The starting design is a nanobody (VHH) modelled against the addiction module toxin RelE from the Terrabacteria group. It sits with CDR1 on a helical face of the target, CDR3 along a neighbouring strand, and CDR2 reaching acidic residues at the edge.

RelE sequence: MPEFQLVPSKRFEDDFRELPKKIQSQVLKALDRIKTDPYHGQKLRGVKIGQYRYRVGDYRIRYDIERLAIYLHVVRHRSEVYRK

Starting nanobody: QVQLVESGGGMVQPGGSLRLSCAASGFSFVLYGMSWVRRAPGKGPEWVSTISSRGGKTYYADSVKGRFTISRDNAKNTLYLQMNSLKPEDTALYYCARRRGLLIGVEGLDHWGQGTQVTVSS

The predicted pose of the binder on its target:
Amino acid sequence: MPEFQLVPSKRFEDDFRELPKKIQSQVLKALDRIKTDPYHGQKLRGVKIGQYRYRVGDYRIRYDIERLAIYLHVVRHRSEVYRK
Amino acid sequence: QVQLVESGGGMVQPGGSLRLSCAASGFSFVLYGMSWVRRAPGKGPEWVSTISSRGGKTYYADSVKGRFTISRDNAKNTLYLQMNSLKPEDTALYYCARRRGLLIGVEGLDHWGQGTQVTVSS
């Protein structure tokens, strides 16, 4: 039973800090679920970074999985996720 | 600036207890797993304990299992180590450290505090 560890990027931290407090709470719950089953997230094709996407209301968490690390890249409103 | 400031160390007799604290600032504490690491005189660093970012999972070195309890208060950005049944072998400088990988060991720690001294002697 491998234990996955979250590795937030600086950008993820900045995004998270700017979220409304209610959304921060929802994101933290989503992060717990991602740690439990990171492959349940939607795998996106044709992207180099943030190949997995997890929905949190109108927000999306983008991350990658490497060995037992989950690299959190961004958490953005769905209207902003395409800006890269 | 990531800052980790330990406190609560001191001198205690064998069998005694201490509670260490680590005040964290300059980063989103709730997003990170945290560890305690210790360095005994003349020795390299030894991993002591890890707690997950939300506090749901804890890990301990065999030498401290059953005696030490790691905890965190994410509302206060503070990490704790309750140390019971202290032994002379527990004498060390104790560091609070932030994890960026692996759950055990000193690999995967990216920031360390300055440490707080724990001395266990009669």

Numbering is sequential along each chain, with no antibody scheme. In CDR1, V30 and L31 cover a hydrophobic patch formed by target F12, F16 and L28, while Y32 meets target P8 and E13. In CDR2, R54 pairs with target D32, and K57 and Y59 engage target E3. In CDR3, R100 lies against target V7 and hydrogen-bonds to the P8 backbone, and L103 rests on target E3 and Q5.

Every structure and outcome here is a computational prediction, with nothing measured at the bench. Each trial mutates the baseline, meaning the best nanobody so far, and is compared with it.

## Trial 1: L31K+G33D+R54G

L31K+G33D+R54G is predicted to weaken binding greatly. Binder L31 lay against target P8, F12, E13 and F16, G33 grazed target Q5, and R54 touched target L28 and formed a salt bridge with D32. The variant cannot be placed with confidence. Charge in the hydrophobic patch and loss of the salt bridge are both plausible causes, but the mutations cannot be separated here.

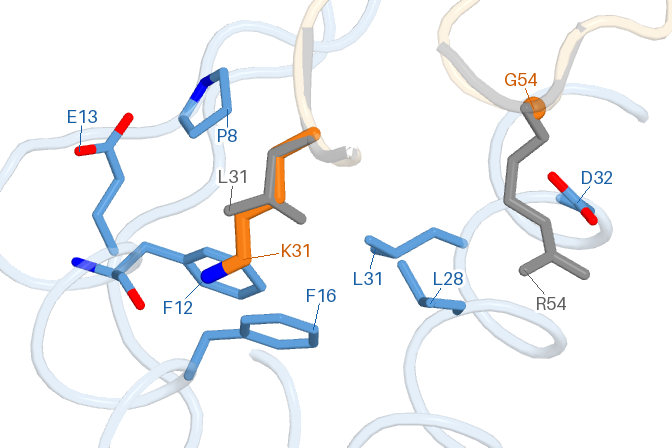
L31K and R54G laid onto the earlier pose near target P8, F12, E13, F16, L28 and D32, with old side chains gray, new ones orange and target residues blue. In every panel, a dashed line is a polar contact in that particular model; the text follows the consensus of the predictions, so the two can differ.

## Trial 2: F27Q

The F27Q variant is expected to be a weaker binder. F27, in CDR1, only brushes target E13, yet with glutamine no reliable pose emerges. So little contact does not explain the loss; perhaps the ring supports the loop's own shape.

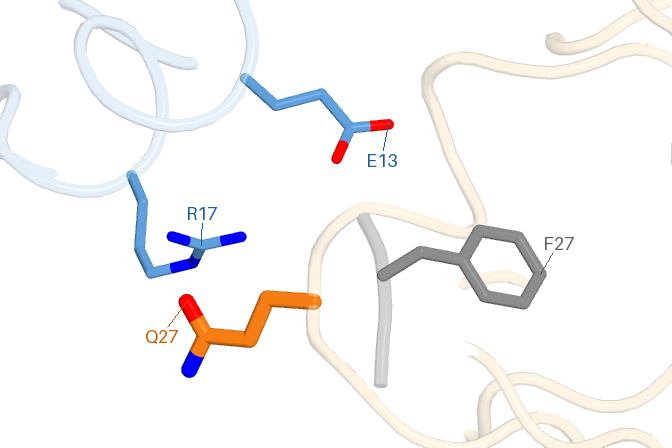
F27Q laid onto the earlier pose, beside target E13 and R17.

## Trial 3: R99F

R99F is predicted to boost binding and is carried forward. This CDR3 arginine hardly reached target Q5, whereas phenylalanine settles against it. Binder L102 also gains contact with target A69, although binder L31 leaves target P8 and L103 leaves target E3. A flat, uncharged ring probably fits against the strand better than a flexible cation does.

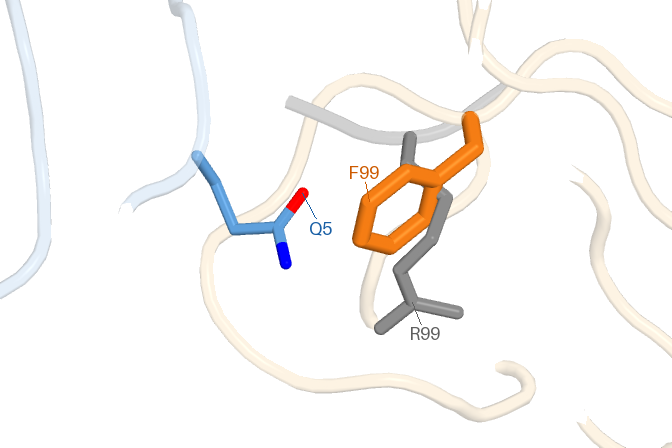
R99F beside target Q5.

## Trial 4: K57S

K57S is predicted to be neutral, so the baseline keeps its lysine. In this baseline, K57 of CDR2 makes only marginal contact with target E3. Serine hydrogen-bonds to that glutamate, but binder Y59 stops packing against it, and the gain and loss may simply cancel.

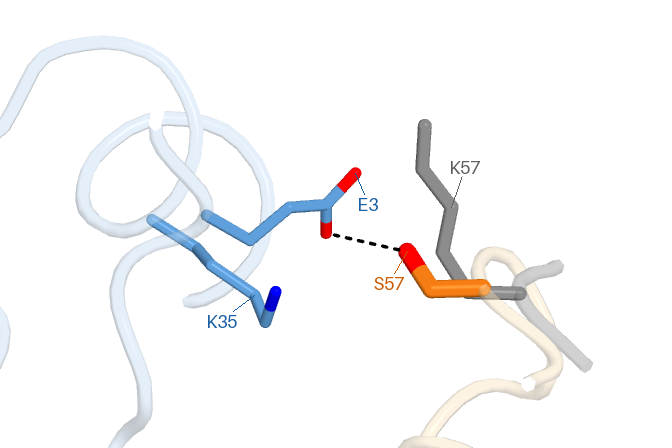
K57S with target E3 and K35.

## Trial 5: L31W+Y59H+F99N

For L31W+Y59H+F99N, the predicted effect is strongly negative. Binder L31 sat against target F12, E13 and F16, Y59 hydrogen-bonded to target E3, and F99 covered target Q5. With all three loops altered, the variant has no dependable placement. Tryptophan may be too bulky for the helical patch, though no single mutation can be blamed.

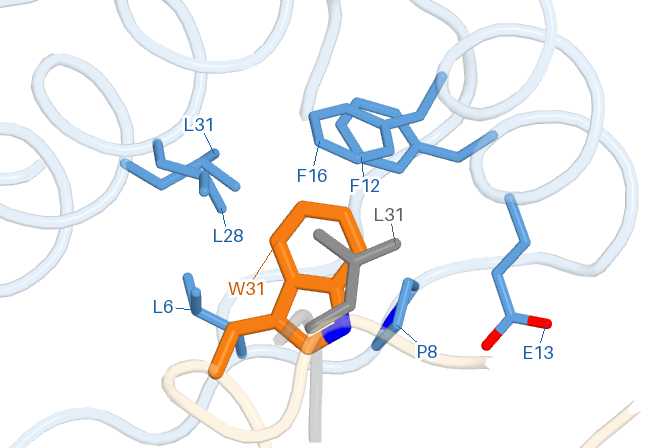
L31W among target L6, P8, F12, E13, F16 and L28.

## Trial 6: R100F

R100F is predicted to diminish binding. The CDR3 arginine rested on target V7 and hydrogen-bonded to the backbone of target P8; with phenylalanine, the pose becomes uncertain. The ring offers packing surface but no polar group, which suggests that this position benefits from both.

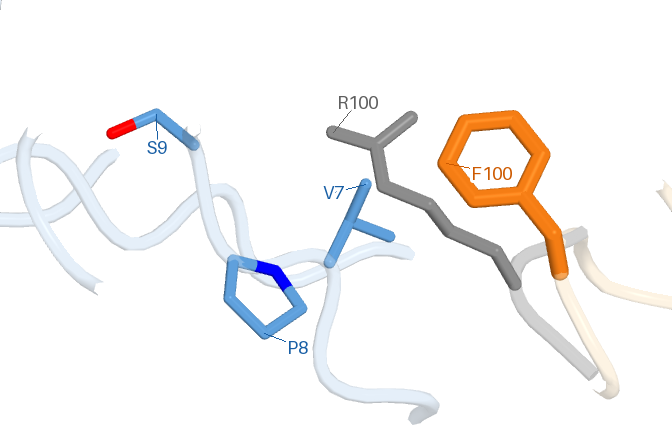
R100F beside target V7, P8 and S9.

## Trial 7: L31D

L31D is predicted to be highly deleterious. The CDR1 leucine nestled against target F12, E13 and F16, and the aspartate variant finds no convincing pose. A carboxylate here would have to shed water beside aromatic rings and an acidic neighbour, a likely reason that this mutation alone costs so much.

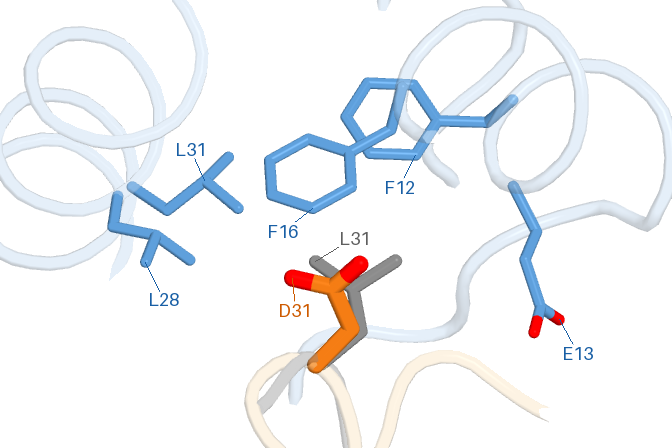
Binder L31D laid onto the earlier pose, with target F12, E13, F16, L28 and the target's own L31.

## Trial 8: F99H

F99H is predicted to weaken binding. Phenylalanine lay against target Q5, whereas the histidine variant cannot be positioned reliably. A ring alone is apparently insufficient at this CDR3 site, and the larger, less polar face of phenylalanine may be what matters.

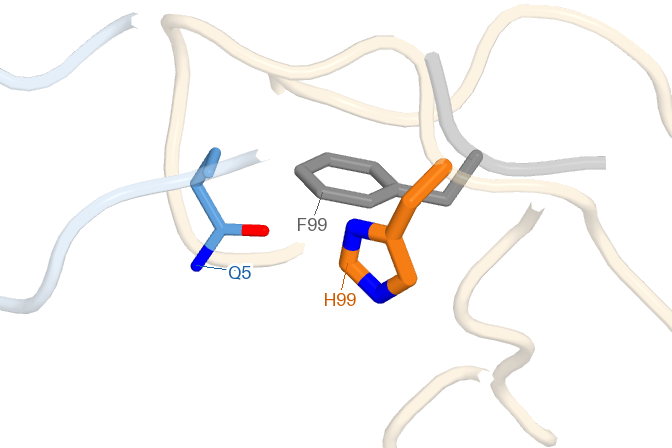
F99H next to target Q5.

## Trial 9: L102V

The L102V variant is expected to be a much stronger binder and becomes the baseline. Leucine at this CDR3 position touched target A69; valine keeps that contact and adds target L68. Since the smaller residue reaches more of the surface, its compact, branched shape may let the loop seat more closely.

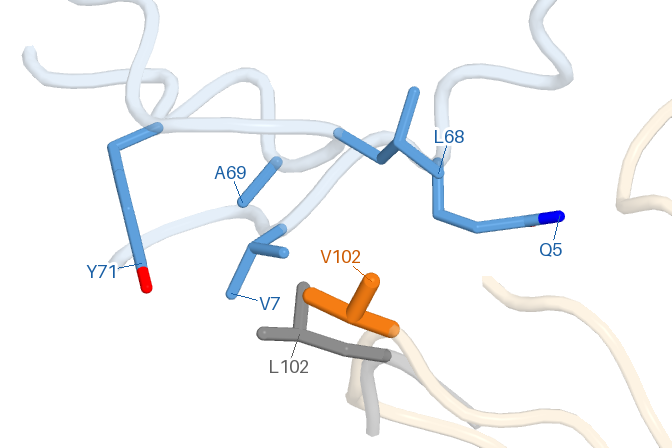
L102V with target Q5, V7, L68, A69 and Y71.

## Trial 10: S28T

S28T is predicted to be beneficial and is kept. In CDR1, serine already touched target E13 and held it through backbone and side-chain hydrogen bonds. Threonine preserves these, adds a hydrogen bond to target R17 and packs against target F16. Its extra methyl probably supplies nonpolar contact while helping to orient the hydroxyl.

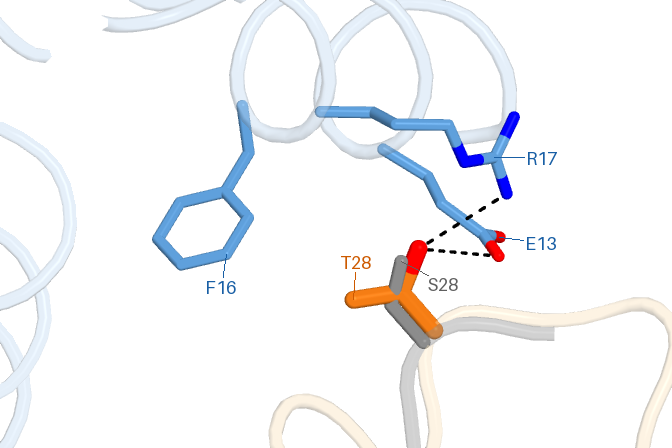
S28T against target E13, F16 and R17.

## Trial 11: Y32T

Y32T is predicted to diminish binding sharply. The CDR1 tyrosine spanned target P8 and E13 and hydrogen-bonded to the latter, while threonine scarcely reaches E13. Binder T28 also loses its hydrogen bonds to that glutamate, and binder R100 leaves target V7 and forms a salt bridge with E13. The ring seems to organize its neighbours, and the new charge pair does not compensate.

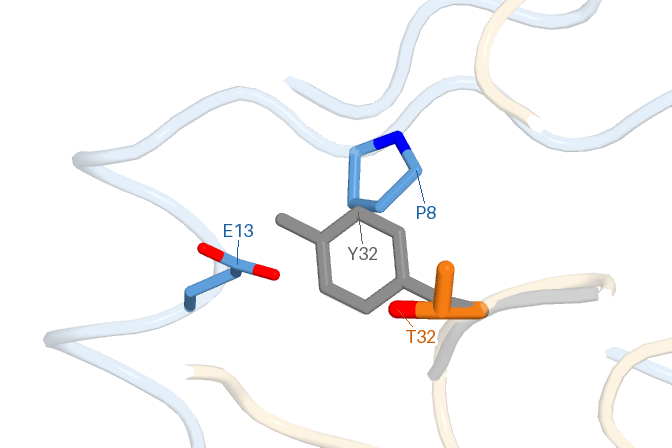
Y32T beside target P8 and E13.

## Trial 12: I104Y

The predicted effect of I104Y is strongly negative. Isoleucine only grazed target Q5, and tyrosine makes no consistent target contact. Elsewhere in CDR3, R100 loses target V7 and V102 loses target L68. Position 104 may therefore help shape the loop in a way that the larger ring disturbs.

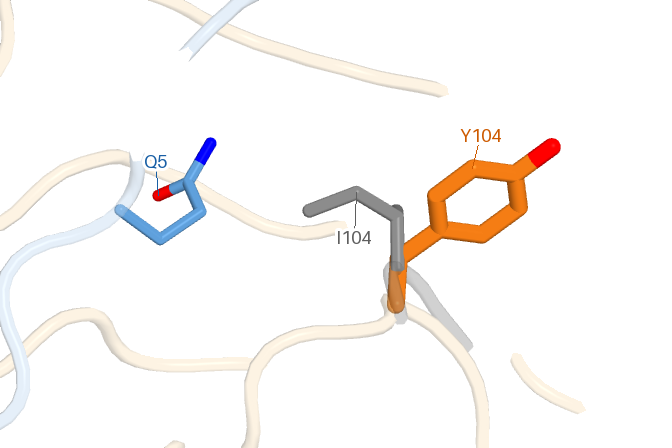
I104Y near target Q5.

## Trial 13: F99R

F99R, a return to the starting residue, is predicted to weaken binding greatly. Phenylalanine's packing against target Q5 disappears, and arginine finds no lasting partner on the target. This agrees with trial 3 and suggests that the ring still matters with T28 and V102 in the binder.

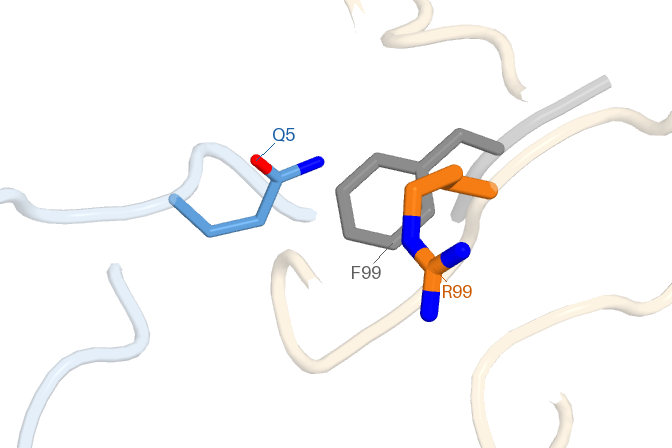
F99R beside target Q5.

## Trial 14: G101P

With G101P, the nanobody is expected to be a far weaker binder. This CDR3 glycine skimmed target Q5 and V7, and the proline variant has no trustworthy pose. Little direct contact is at stake, so the likelier cause is the backbone: proline restricts its angles and removes an amide hydrogen.

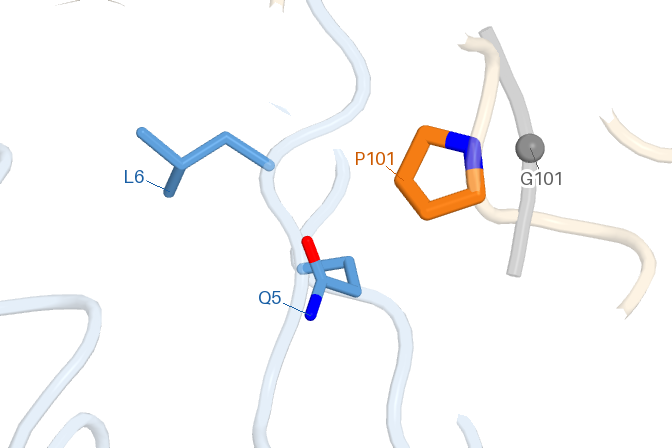
G101P next to target Q5 and L6.

## Trial 15: R100H

R100H is predicted to strengthen binding and joins the baseline. Histidine retains arginine's contact with target V7 and the hydrogen bond to the P8 backbone, and now also packs against P8. Set beside phenylalanine in trial 6, this suggests that a compact ring suits the site when it can also hydrogen-bond.

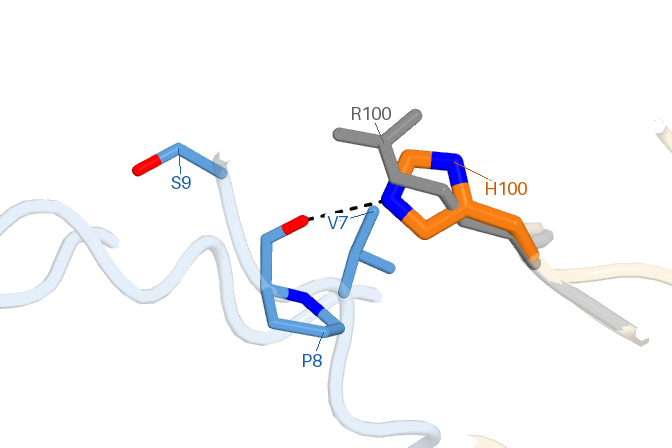
R100H beside target V7, P8 and S9.

## Trial 16: V30L

V30L is predicted to be deleterious. Both side chains lie against target F16 and L28, so the contacts do not explain the difference. Leucine's extra length may simply fit less comfortably between CDR1 and the helices.

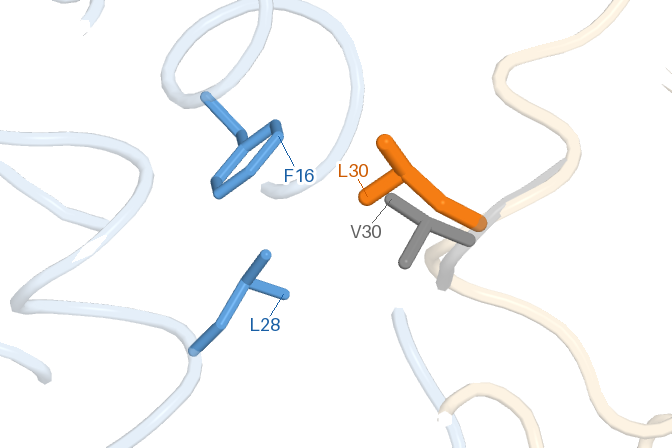
V30L against target F16 and L28.

## Trial 17: L31V

L31V is predicted to diminish binding severely. Leucine reached target F12, E13 and F16, but valine retains only F16. Hydrophobic character alone is apparently not enough at this CDR1 position, which seems to need leucine's length to fill the patch.

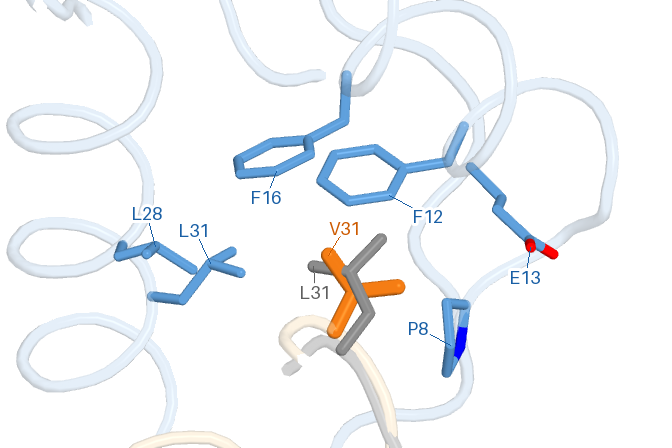
Binder L31V among target P8, F12, E13, F16 and L28.

## Trial 18: Y32F+S53N+K57S

For Y32F+S53N+K57S, the predicted effect is positive, and all three mutations are carried forward. F32 keeps the packing against target P8 and E13 without tyrosine's hydrogen bond. In CDR2, S53 had no stable contact, and N53 lightly touches target L6 and L28. K57, which in this baseline forms a salt bridge with target E3, gives way to a serine that brushes target K35.

The contacts offer no clear reason for the gain, and no mutation can take individual credit. Together with trial 11, however, the result suggests that the ring at binder position 32 matters more than its hydroxyl.

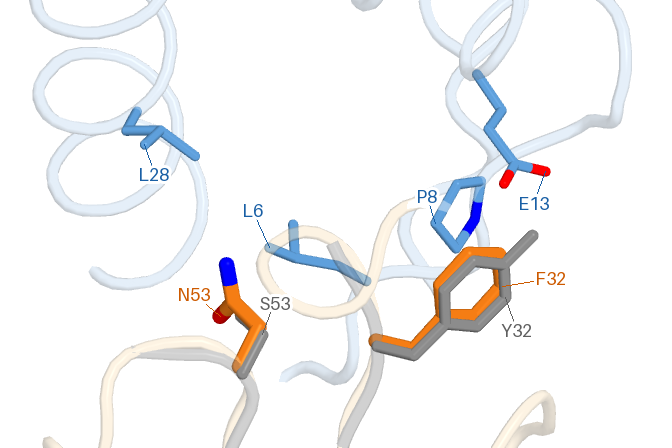
Y32F and S53N with target L6, P8, E13 and L28.

## Trial 19: T28S+N53D+H100G

T28S+N53D+H100G is predicted to be strongly deleterious. Binder S28 keeps its packing and backbone hydrogen bond with target E13, but loses the other hydrogen bonds to E13 and R17 and the contact with F16. D53 trades light contact with target L6 and L28 for a salt bridge to target K35, close to the like charge of target D32. G100 loses the hydrogen bond to target P8 and hardly meets V7, while binder R54 comes off target L28. Any of these changes could contribute.

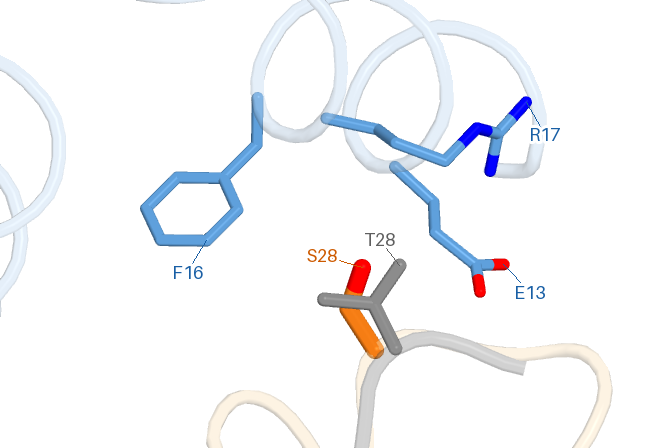
T28S beside target E13, F16 and R17.

## The resulting design

The best design is the one from trial 18, which is expected to be a much stronger binder than the start and has a confidently predicted interface. It carries S28T+Y32F+S53N+K57S+R99F+R100H+L102V.

Final nanobody: QVQLVESGGGMVQPGGSLRLSCAASGFTFVLFGMSWVRRAPGKGPEWVSTISNRGGSTYYADSVKGRFTISRDNAKNTLYLQMNSLKPEDTALYYCARFHGVLIGVEGLDHWGQGTQVTVSS

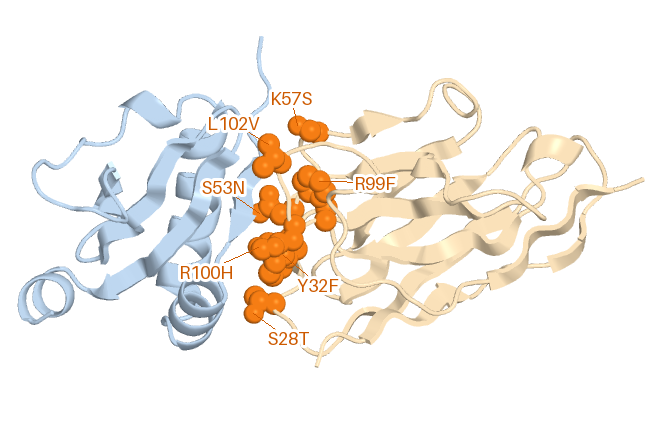
The whole final complex, with RelE pale blue, the nanobody pale orange and side chains that differ from the start as orange spheres.

## What RelE wants from a binder

On the helical face, the predictions favor closely sized hydrophobic residues in CDR1: valine at 30 against target F16 and L28, and leucine at 31 against target F12, E13 and F16. Beside them, they favor threonine at 28, which combines packing with hydrogen bonds to target E13 and R17, and an aromatic ring at 32 over target P8 and E13.

Along the strands, they favor phenylalanine at binder position 99 on target Q5, histidine at 100 to pack on target V7 and hydrogen-bond to the P8 backbone, and a compact valine at 102 by target A69. In CDR2, R54 pairs with target D32 and Y59 hydrogen-bonds to target E3 and Q5, though neither is mutated alone. Position 57 accepts lysine or serine.

The predictions argue against charge or a shorter side chain at binder position 31, leucine at 30, loss of the ring at 32, polar or charged residues at 99, and a purely nonpolar ring at 100. They also favor keeping binder F27, G101 and I104, which make little target contact but may hold the loops in shape.